The starting design was an antibody Fv set against the helices of a four-helix bundle protein from a Gemmatimonadaceae bacterium.

Target: MADFKKLLVWQKAHATALDAHRIGGRIRGANHSTLRHQIIKSAMSVPANIVEGSGHQSAREFSRFLRMALNSTTELEYQILTAKDLRVLPESGSLTLLSQIIEVRKMIYGLMRYLSSRAAAGEKPENPRATRLN

Starting design: VH: EVQLVESGGGLVQPGGSLRLSCAASGFTFSSYSMNWVRQAPGKGLEWVANISGISGYTYYVDSVRGRFTISRDNAKNSLYLQMNSLRAEDTAVYYCARLSVFDDEYAVGAFDYWGQGTLVTVSS VL: DIQMTQSPSTLSASVGDRVTITCRASQSIYDYLAWYQQKPRKAPKLLIYKASSLQSGVPSRFSGSGSGTEFTLTISSLQPDDFATYYCQQSLMLPLTFGGGTKVEIK

Computed backbone of the complex, before any changes:
Amino acid sequence: MADFKKLLVWQKAHATALDAHRIGGRIRGANHSTLRHQIIKSAMSVPANIVEGSGHQSAREFSRFLRMALNSTTELEYQILTAKDLRVLPESGSLTLLSQIIEVRKMIYGLMRYLSSRAAAGEKPENPRATRLN
Amino acid sequence: EVQLVESGGGLVQPGGSLRLSCAASGFTFSSYSMNWVRQAPGKGLEWVANISGISGYTYYVDSVRGRFTISRDNAKNSLYLQMNSLRAEDTAVYYCARLSVFDDEYAVGAFDYWGQGTLVTVSS
Amino acid sequence: DIQMTQSPSTLSASVGDRVTITCRASQSIYDYLAWYQQKPRKAPKLLIYKASSLQSGVPSRFSGSGSGTEFTLTISSLQPDDFATYYCQQSLMLPLTFGGGTKVEIK
């Protein structure tokens, strides 16, 4: 059901998304409006995919959404690096966000491993497919 | 280098209020979820409340929800616990603790730094 | 909520003994498990995170094992400094929960 608020990974992802939204909103200039929107969209997608996945009862379906959340962390990382290198975000704020994004990604990966250990493929496969985290 | 120093404990009557503080130094305070963990005399550890970094999202153990309010001031590197409607069962040493996510192949949270604790005594 | 059960609650041992402490979770927490040491009137100190990863500065005589629902902390050769209370803690879900503790005493 809606137990996503109990997940430590969601709490961290949500906080990181709000931080990225706030800091990304400080990007000035019409020539950077696409980067600003991409940052905000990627940041919001991370916890949103965790929430959507948590609504499924299947570990396999939850893992699919967690992979989408992982992909969004990669996009967000690139976009924050780009903003830092263009000097449209302060370096200290950018480095803090990058650290948070990496931590969130690793927590998402940990939850996917947890779900893989609980995957009870209802067809009773003794050898469930390996996790595709790489 | 990382230091967490709690203050504000003391003796209070049931139904009273108390505000705890935790001064943090030696790390980027706003990057970490901060927590209160308590320990009743002669008893085990009990997690009380959590507050996220910049956004300030909070979660509480059921026994204190509605009575305690966790907050933070990132400009002052300070964590707070406002405790209202105190009960005898709230008597404990209260610890400020930092939740870290460890950086290996995948990350798992743990409390890597704790303050010295501050004693709250609620006696009739 | 995830319940954490430790055993034994108290353990008497001599310097040099091999000590094992068990922690059980009410549901699978994979390796979302930490171990803490607490000495009288002191704050807890992190020993092990991720069930088996040794925190920096912790002596190698400490080790952790297990995954899923059953976990063990082992002290391979007990030293005088190791007489303390040990707690396990899960970090998968809120509320974060601790085991009841295991006090290791001098025999």

Binder residues are marked HC (heavy chain) or LC (light chain) and numbered sequentially along each chain; unmarked residues belong to the target. All structures and binding effects were computed, not measured.

CDR-H2 lay along the helix from Trp10 to Asp19, with CDR-L3 nearby at Lys6. CDR-H3 and CDR-L1 covered a second stretch, from Glu103 to Ser117. Each step altered the best design so far, called the parent.

The first step was HC Ser33Thr + LC Tyr30Phe. The serine had no steady contact, while the tyrosine rested on Tyr114 and Ser117. The resulting complex was predicted to be far tighter, and the variant became the parent. The threonine grazed Lys12, and the phenylalanine kept both contacts and added Arg113. A ring without a hydroxyl may be easier to bury here, though either substitution could have supplied the gain.

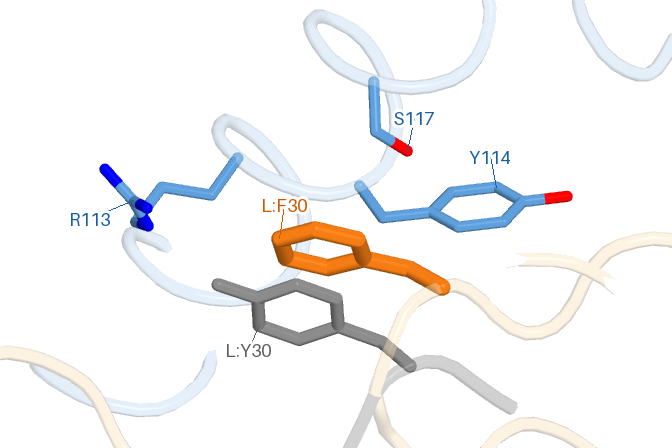
LC Tyr30Phe beside Arg113, Tyr114 and Ser117, with the old side chain gray, the new one orange and target residues blue. These views use one predicted model apiece and draw its polar contacts as dashes; the description keeps to bonds found in a majority of the models.

Next came HC Ser52Asn + HC Ser55Ala, both in CDR-H2. The first serine brushed Ala15; the second touched Leu18 and hydrogen-bonded to Asp19 and the Ala15 backbone. Computed binding came out stronger, and both substitutions were kept. The asparagine packed against Gln11 and Ala15 and hydrogen-bonded to Gln11, while the alanine bonded to Asp19 through its backbone. HC Ser30 also gained a bond to Thr96. The amide's longer reach plausibly helped to seat the loop.

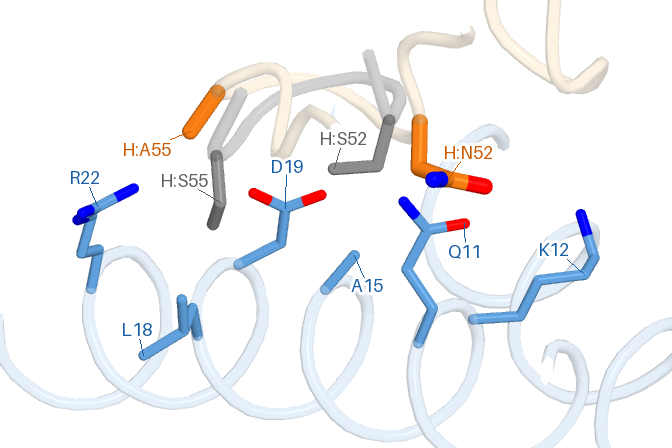
HC Ser52Asn + HC Ser55Ala near Gln11, Ala15, Leu18 and Asp19.

HC Gly53Gln + HC Glu105Lys replaced a glycine lying lightly against Asp19 and Gln100, and a CDR-H3 glutamate resting on Tyr109. The model had this binder attaching less firmly, so the parent stood. The glutamine reached Ala15 and bonded to Thr16, but the binder's hydrogen bonds from HC Ser30, HC Asn52 and HC Ile54 disappeared. Added bulk may have displaced CDR-H2, and the lysine, which only skimmed Lys106 and Tyr109, brought positive charge to an already basic patch.

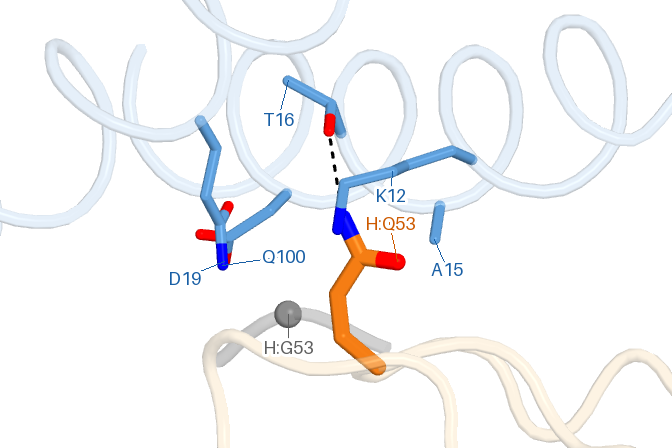
HC Gly53Gln among Ala15, Thr16, Asp19 and Gln100.

In HC Tyr59Glu + LC Leu94Arg, the original tyrosine skimmed Lys5, Lys6 and Gln11. The leucine packed against Lys6, Leu8 and Gln11 and shared a backbone hydrogen bond with Lys6. The pair was a heavy loser for predicted binding and was dropped. No reliable pose emerged, although arginine would be expected to sit poorly beside two lysines and a leucine.

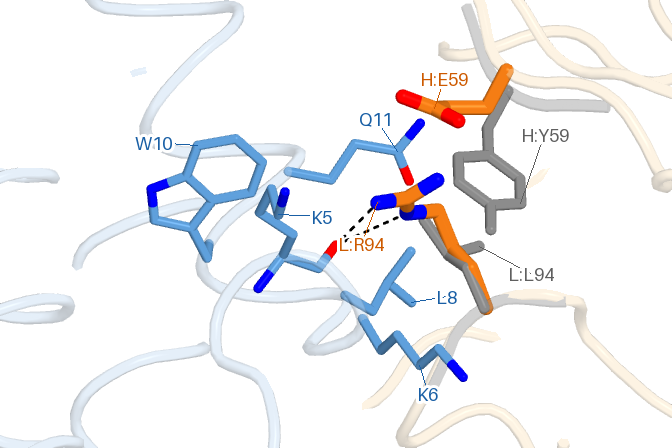
HC Tyr59Glu + LC Leu94Arg with Lys5, Lys6, Leu8 and Gln11.

HC Gly53Asp + HC Ile54Leu changed the same lightly touching glycine and its neighbor, which packed against Asp19 and Thr96 and bonded to Asp19 through its backbone. Binding was predicted to weaken, and neither was retained. The aspartate formed a salt bridge with Lys12 and a bond to Gln100, but the leucine shifted toward Ala15 and Leu18, and bonds to Gln11 and Thr96 were lost. As with glutamine at HC 53, new contacts seemed to cost the loop its fit.

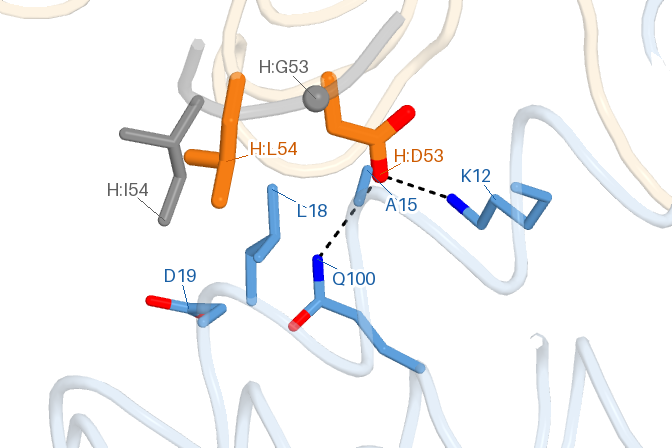
HC Gly53Asp + HC Ile54Leu near Lys12, Ala15, Asp19 and Gln100, with the old binder laid onto the new pose.

The following step, HC Asn52Leu + LC Phe30Leu, removed the amide bonded to Gln11 and the ring lying on Tyr114. This binder was expected to bind worse and was set aside. The HC leucine touched Gln11, Lys12 and Ala15, and the LC leucine touched Arg113 and Tyr114. Packing therefore persisted, but a hydrocarbon side chain cannot replace a hydrogen bond, which may explain part of the loss.

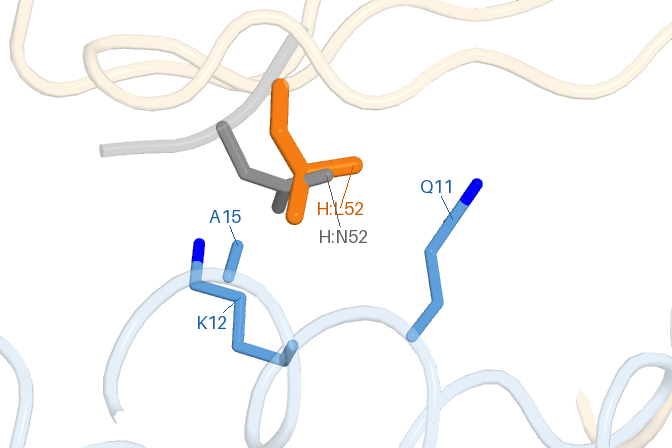
HC Asn52Leu against Gln11, Lys12 and Ala15.

HC Asn52Gly + LC Leu94Asp altered both the asparagine bonded to Gln11 and the leucine covering Lys6, Leu8 and Gln11. The modelled complex was far looser, leaving the parent in place. It had no dependable pose. Removing the amide while placing a charge beside Leu8 may have undermined the site around Gln11 from two sides.

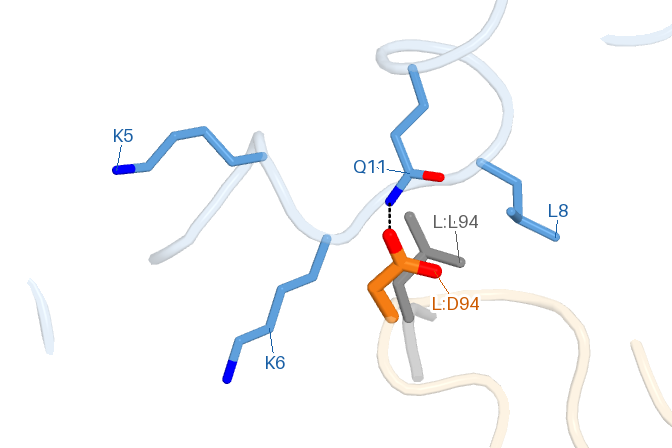
LC Leu94Asp with Lys5, Lys6, Leu8 and Gln11.

HC Ser30Tyr + HC Ile54Ser exchanged two residues that met Thr96, the serine by a hydrogen bond and the isoleucine by packing. Predicted binding came out weaker, and the pair was discarded. The tyrosine both bonded to and packed against Thr96, and the new serine bonded to Asp19. However, the isoleucine's packing was gone, as was the bond from HC Asn52 to Gln11, suggesting that its branched side chain helped brace the loop.

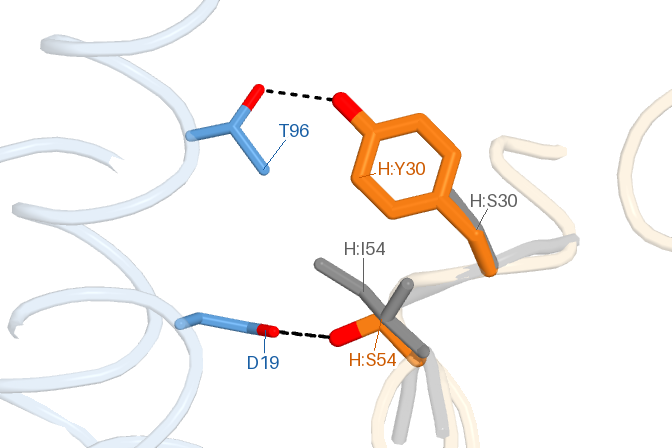
HC Ser30Tyr + HC Ile54Ser near Asp19 and Thr96, with the old binder laid onto the new pose.

HC Tyr57Phe + LC Ser28Asn involved a ring spread over Trp10, Gln11, His14 and Ala15, and a serine just reaching Arg118. The variant was computed to attach less firmly and was not adopted. The phenylalanine kept the ring's contacts, the asparagine had no steady partner, and HC Glu105 left Tyr109. These small differences did not clearly explain the result.

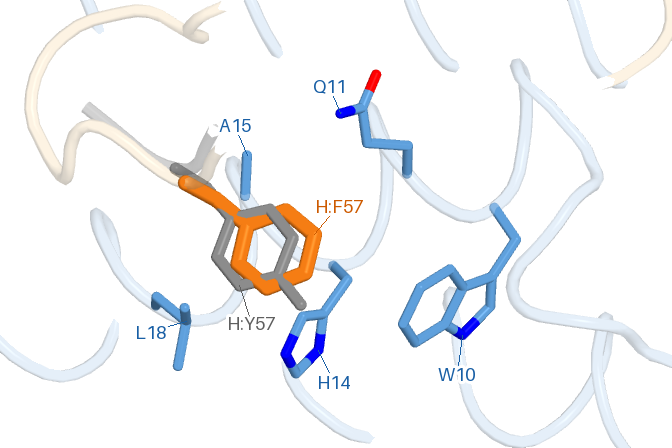
HC Tyr57Phe over Trp10, Gln11, His14 and Ala15.

HC Tyr57Lys + HC Tyr59Leu replaced that same broadly packed ring and the tyrosine at the edge of Lys5, Lys6 and Gln11. In the prediction this was a large loss, so the parent remained. The lysine touched only His14, the leucine packed against Gln11, and hydrogen bonds to Gln11, Asp19 and Thr96 vanished. A flexible, charged chain was probably a poor stand-in for a flat ring.

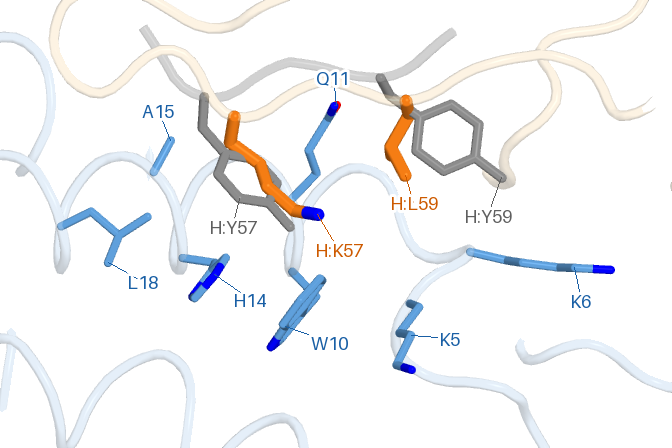
HC Tyr57Lys + HC Tyr59Leu near Lys6, Trp10, Gln11 and His14.

In HC Ala107Gly + LC Asp31Asn, the alanine had pressed on Lys106, whereas the aspartate had no steady contact. Binding was predicted to improve, and this variant became the parent. The glycine made a backbone-to-backbone hydrogen bond with Lys106, and HC Glu105 traded its Tyr109 contact for a salt bridge to Arg113. Losing a methyl group may have let CDR-H3 settle, although an indirect effect of the asparagine, still without a partner, could not be excluded.

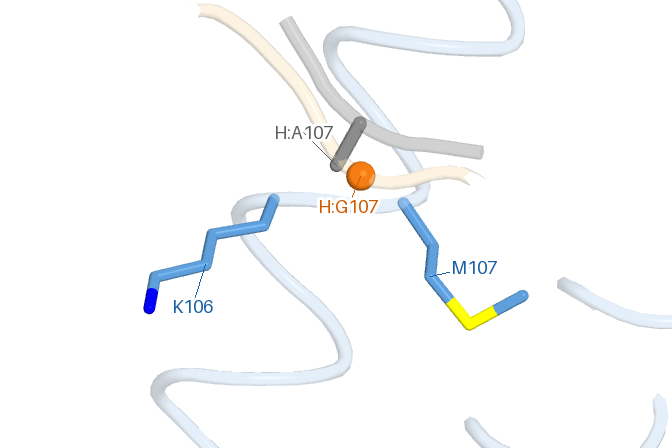
HC Ala107Gly beside Lys106 and Met107.

HC Ser31Asn + HC Tyr106Asp changed a serine grazing Thr96, Ser99 and Glu103, and a ring lying across Tyr109, Gly110 and Arg113. The expected binding was about the same, and the parent was retained. The asparagine made the same faint contacts, while the aspartate formed a salt bridge with Arg113. Charge pairing apparently made up for the lost aromatic packing.

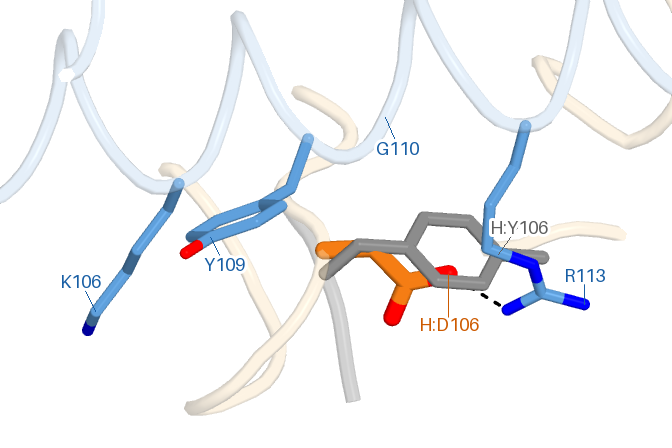
HC Tyr106Asp near Tyr109, Gly110 and Arg113.

HC Tyr57Asn + LC Leu94Met replaced the ring covering Trp10, Gln11, His14 and Ala15, and the leucine against Lys6, Leu8 and Gln11. The complex was predicted to be looser and was not carried forward. Methionine reproduced the leucine's contacts, whereas asparagine bonded to the Gln11 backbone and touched Ala15 but left Trp10 and His14. The missing ring was thus the likelier cause.

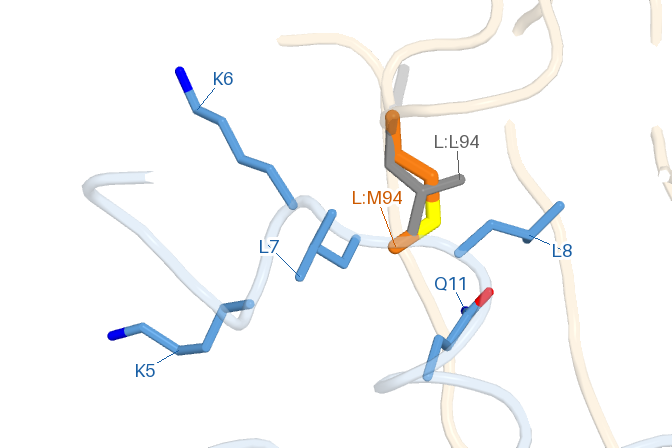
LC Leu94Met against Lys6, Leu8 and Gln11.

HC Leu99Val + LC Met93Val shortened a CDR-H3 leucine in slight contact with Leu8 and Lys12, and a CDR-L3 methionine packed against Lys6 and Leu7. Computed binding came out far weaker, and both were rejected. No trustworthy pose was found. Short, beta-branched valines may have left gaps or distorted their loops.

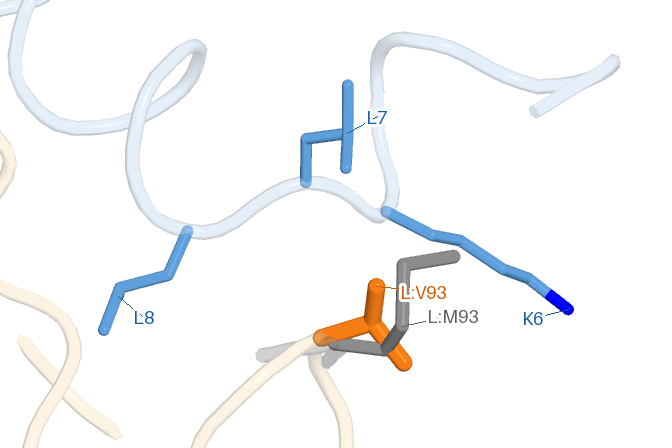
LC Met93Val near Lys6, Leu7 and Leu8, with the variant laid onto the earlier design's pose.

In HC Ala55Tyr + LC Leu94Gly, the alanine had bonded to Asp19 through its backbone, and the leucine had covered Lys6, Leu8 and Gln11. The variant was modelled as attaching about as firmly, so the parent stayed. The tyrosine packed against Asp19, Arg22 and Ile23 and bonded to Arg26. The glycine kept only the backbone bond to Lys6, and HC Asn52 lost its contacts. Gains at one end of the helix perhaps offset losses at the other.

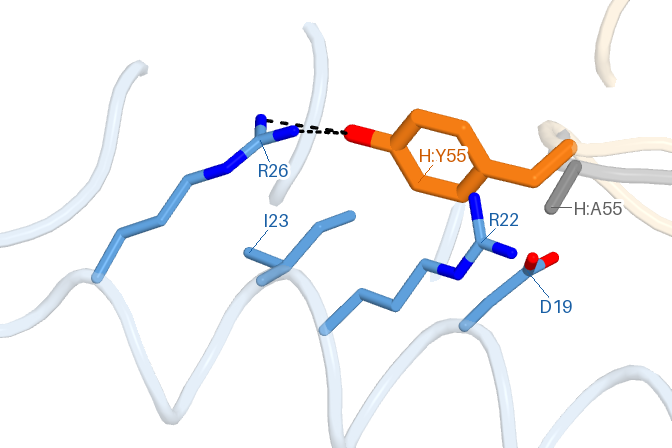
HC Ala55Tyr among Asp19, Arg22, Ile23 and Arg26.

The best design overall carried HC Ser33Thr + HC Ser52Asn + HC Ser55Ala + HC Ala107Gly + LC Tyr30Phe + LC Asp31Asn. It had a confidently modelled interface and was predicted to bind far better than the starting design.

Final design: VH: EVQLVESGGGLVQPGGSLRLSCAASGFTFSSYTMNWVRQAPGKGLEWVANINGIAGYTYYVDSVRGRFTISRDNAKNSLYLQMNSLRAEDTAVYYCARLSVFDDEYGVGAFDYWGQGTLVTVSS VL: DIQMTQSPSTLSASVGDRVTITCRASQSIFNYLAWYQQKPRKAPKLLIYKASSLQSGVPSRFSGSGSGTEFTLTISSLQPDDFATYYCQQSLMLPLTFGGGTKVEIK

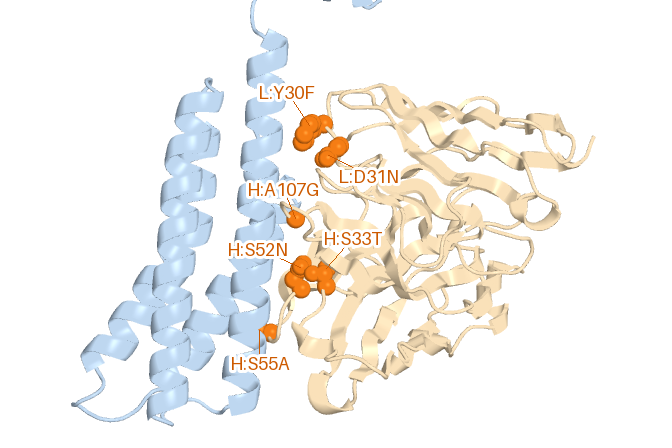
The whole final complex, with the target pale blue, the binder pale orange and side chains that differ from the start as orange spheres.

Because substitutions came in pairs, the preference at any single position remained an inference. Along the Trp10 to Asp19 helix, the predictions favored tyrosine at HC 57, an amide at HC 52 to bond with Gln11, glycine at HC 53 and isoleucine at HC 54. Around Lys6, they favored a long nonpolar side chain at LC 93 and an uncharged residue at LC 94 that kept the backbone bond. On the second stretch, they favored phenylalanine at LC 30 against Tyr114, glycine at HC 107 beside Lys106, and an acid at HC 105 for Arg113, with either tyrosine or aspartate tolerated at HC 106. They argued against bulk at HC 53, loss of the HC 57 ring, either charge at LC 94, and shortening HC 99 and LC 93 together.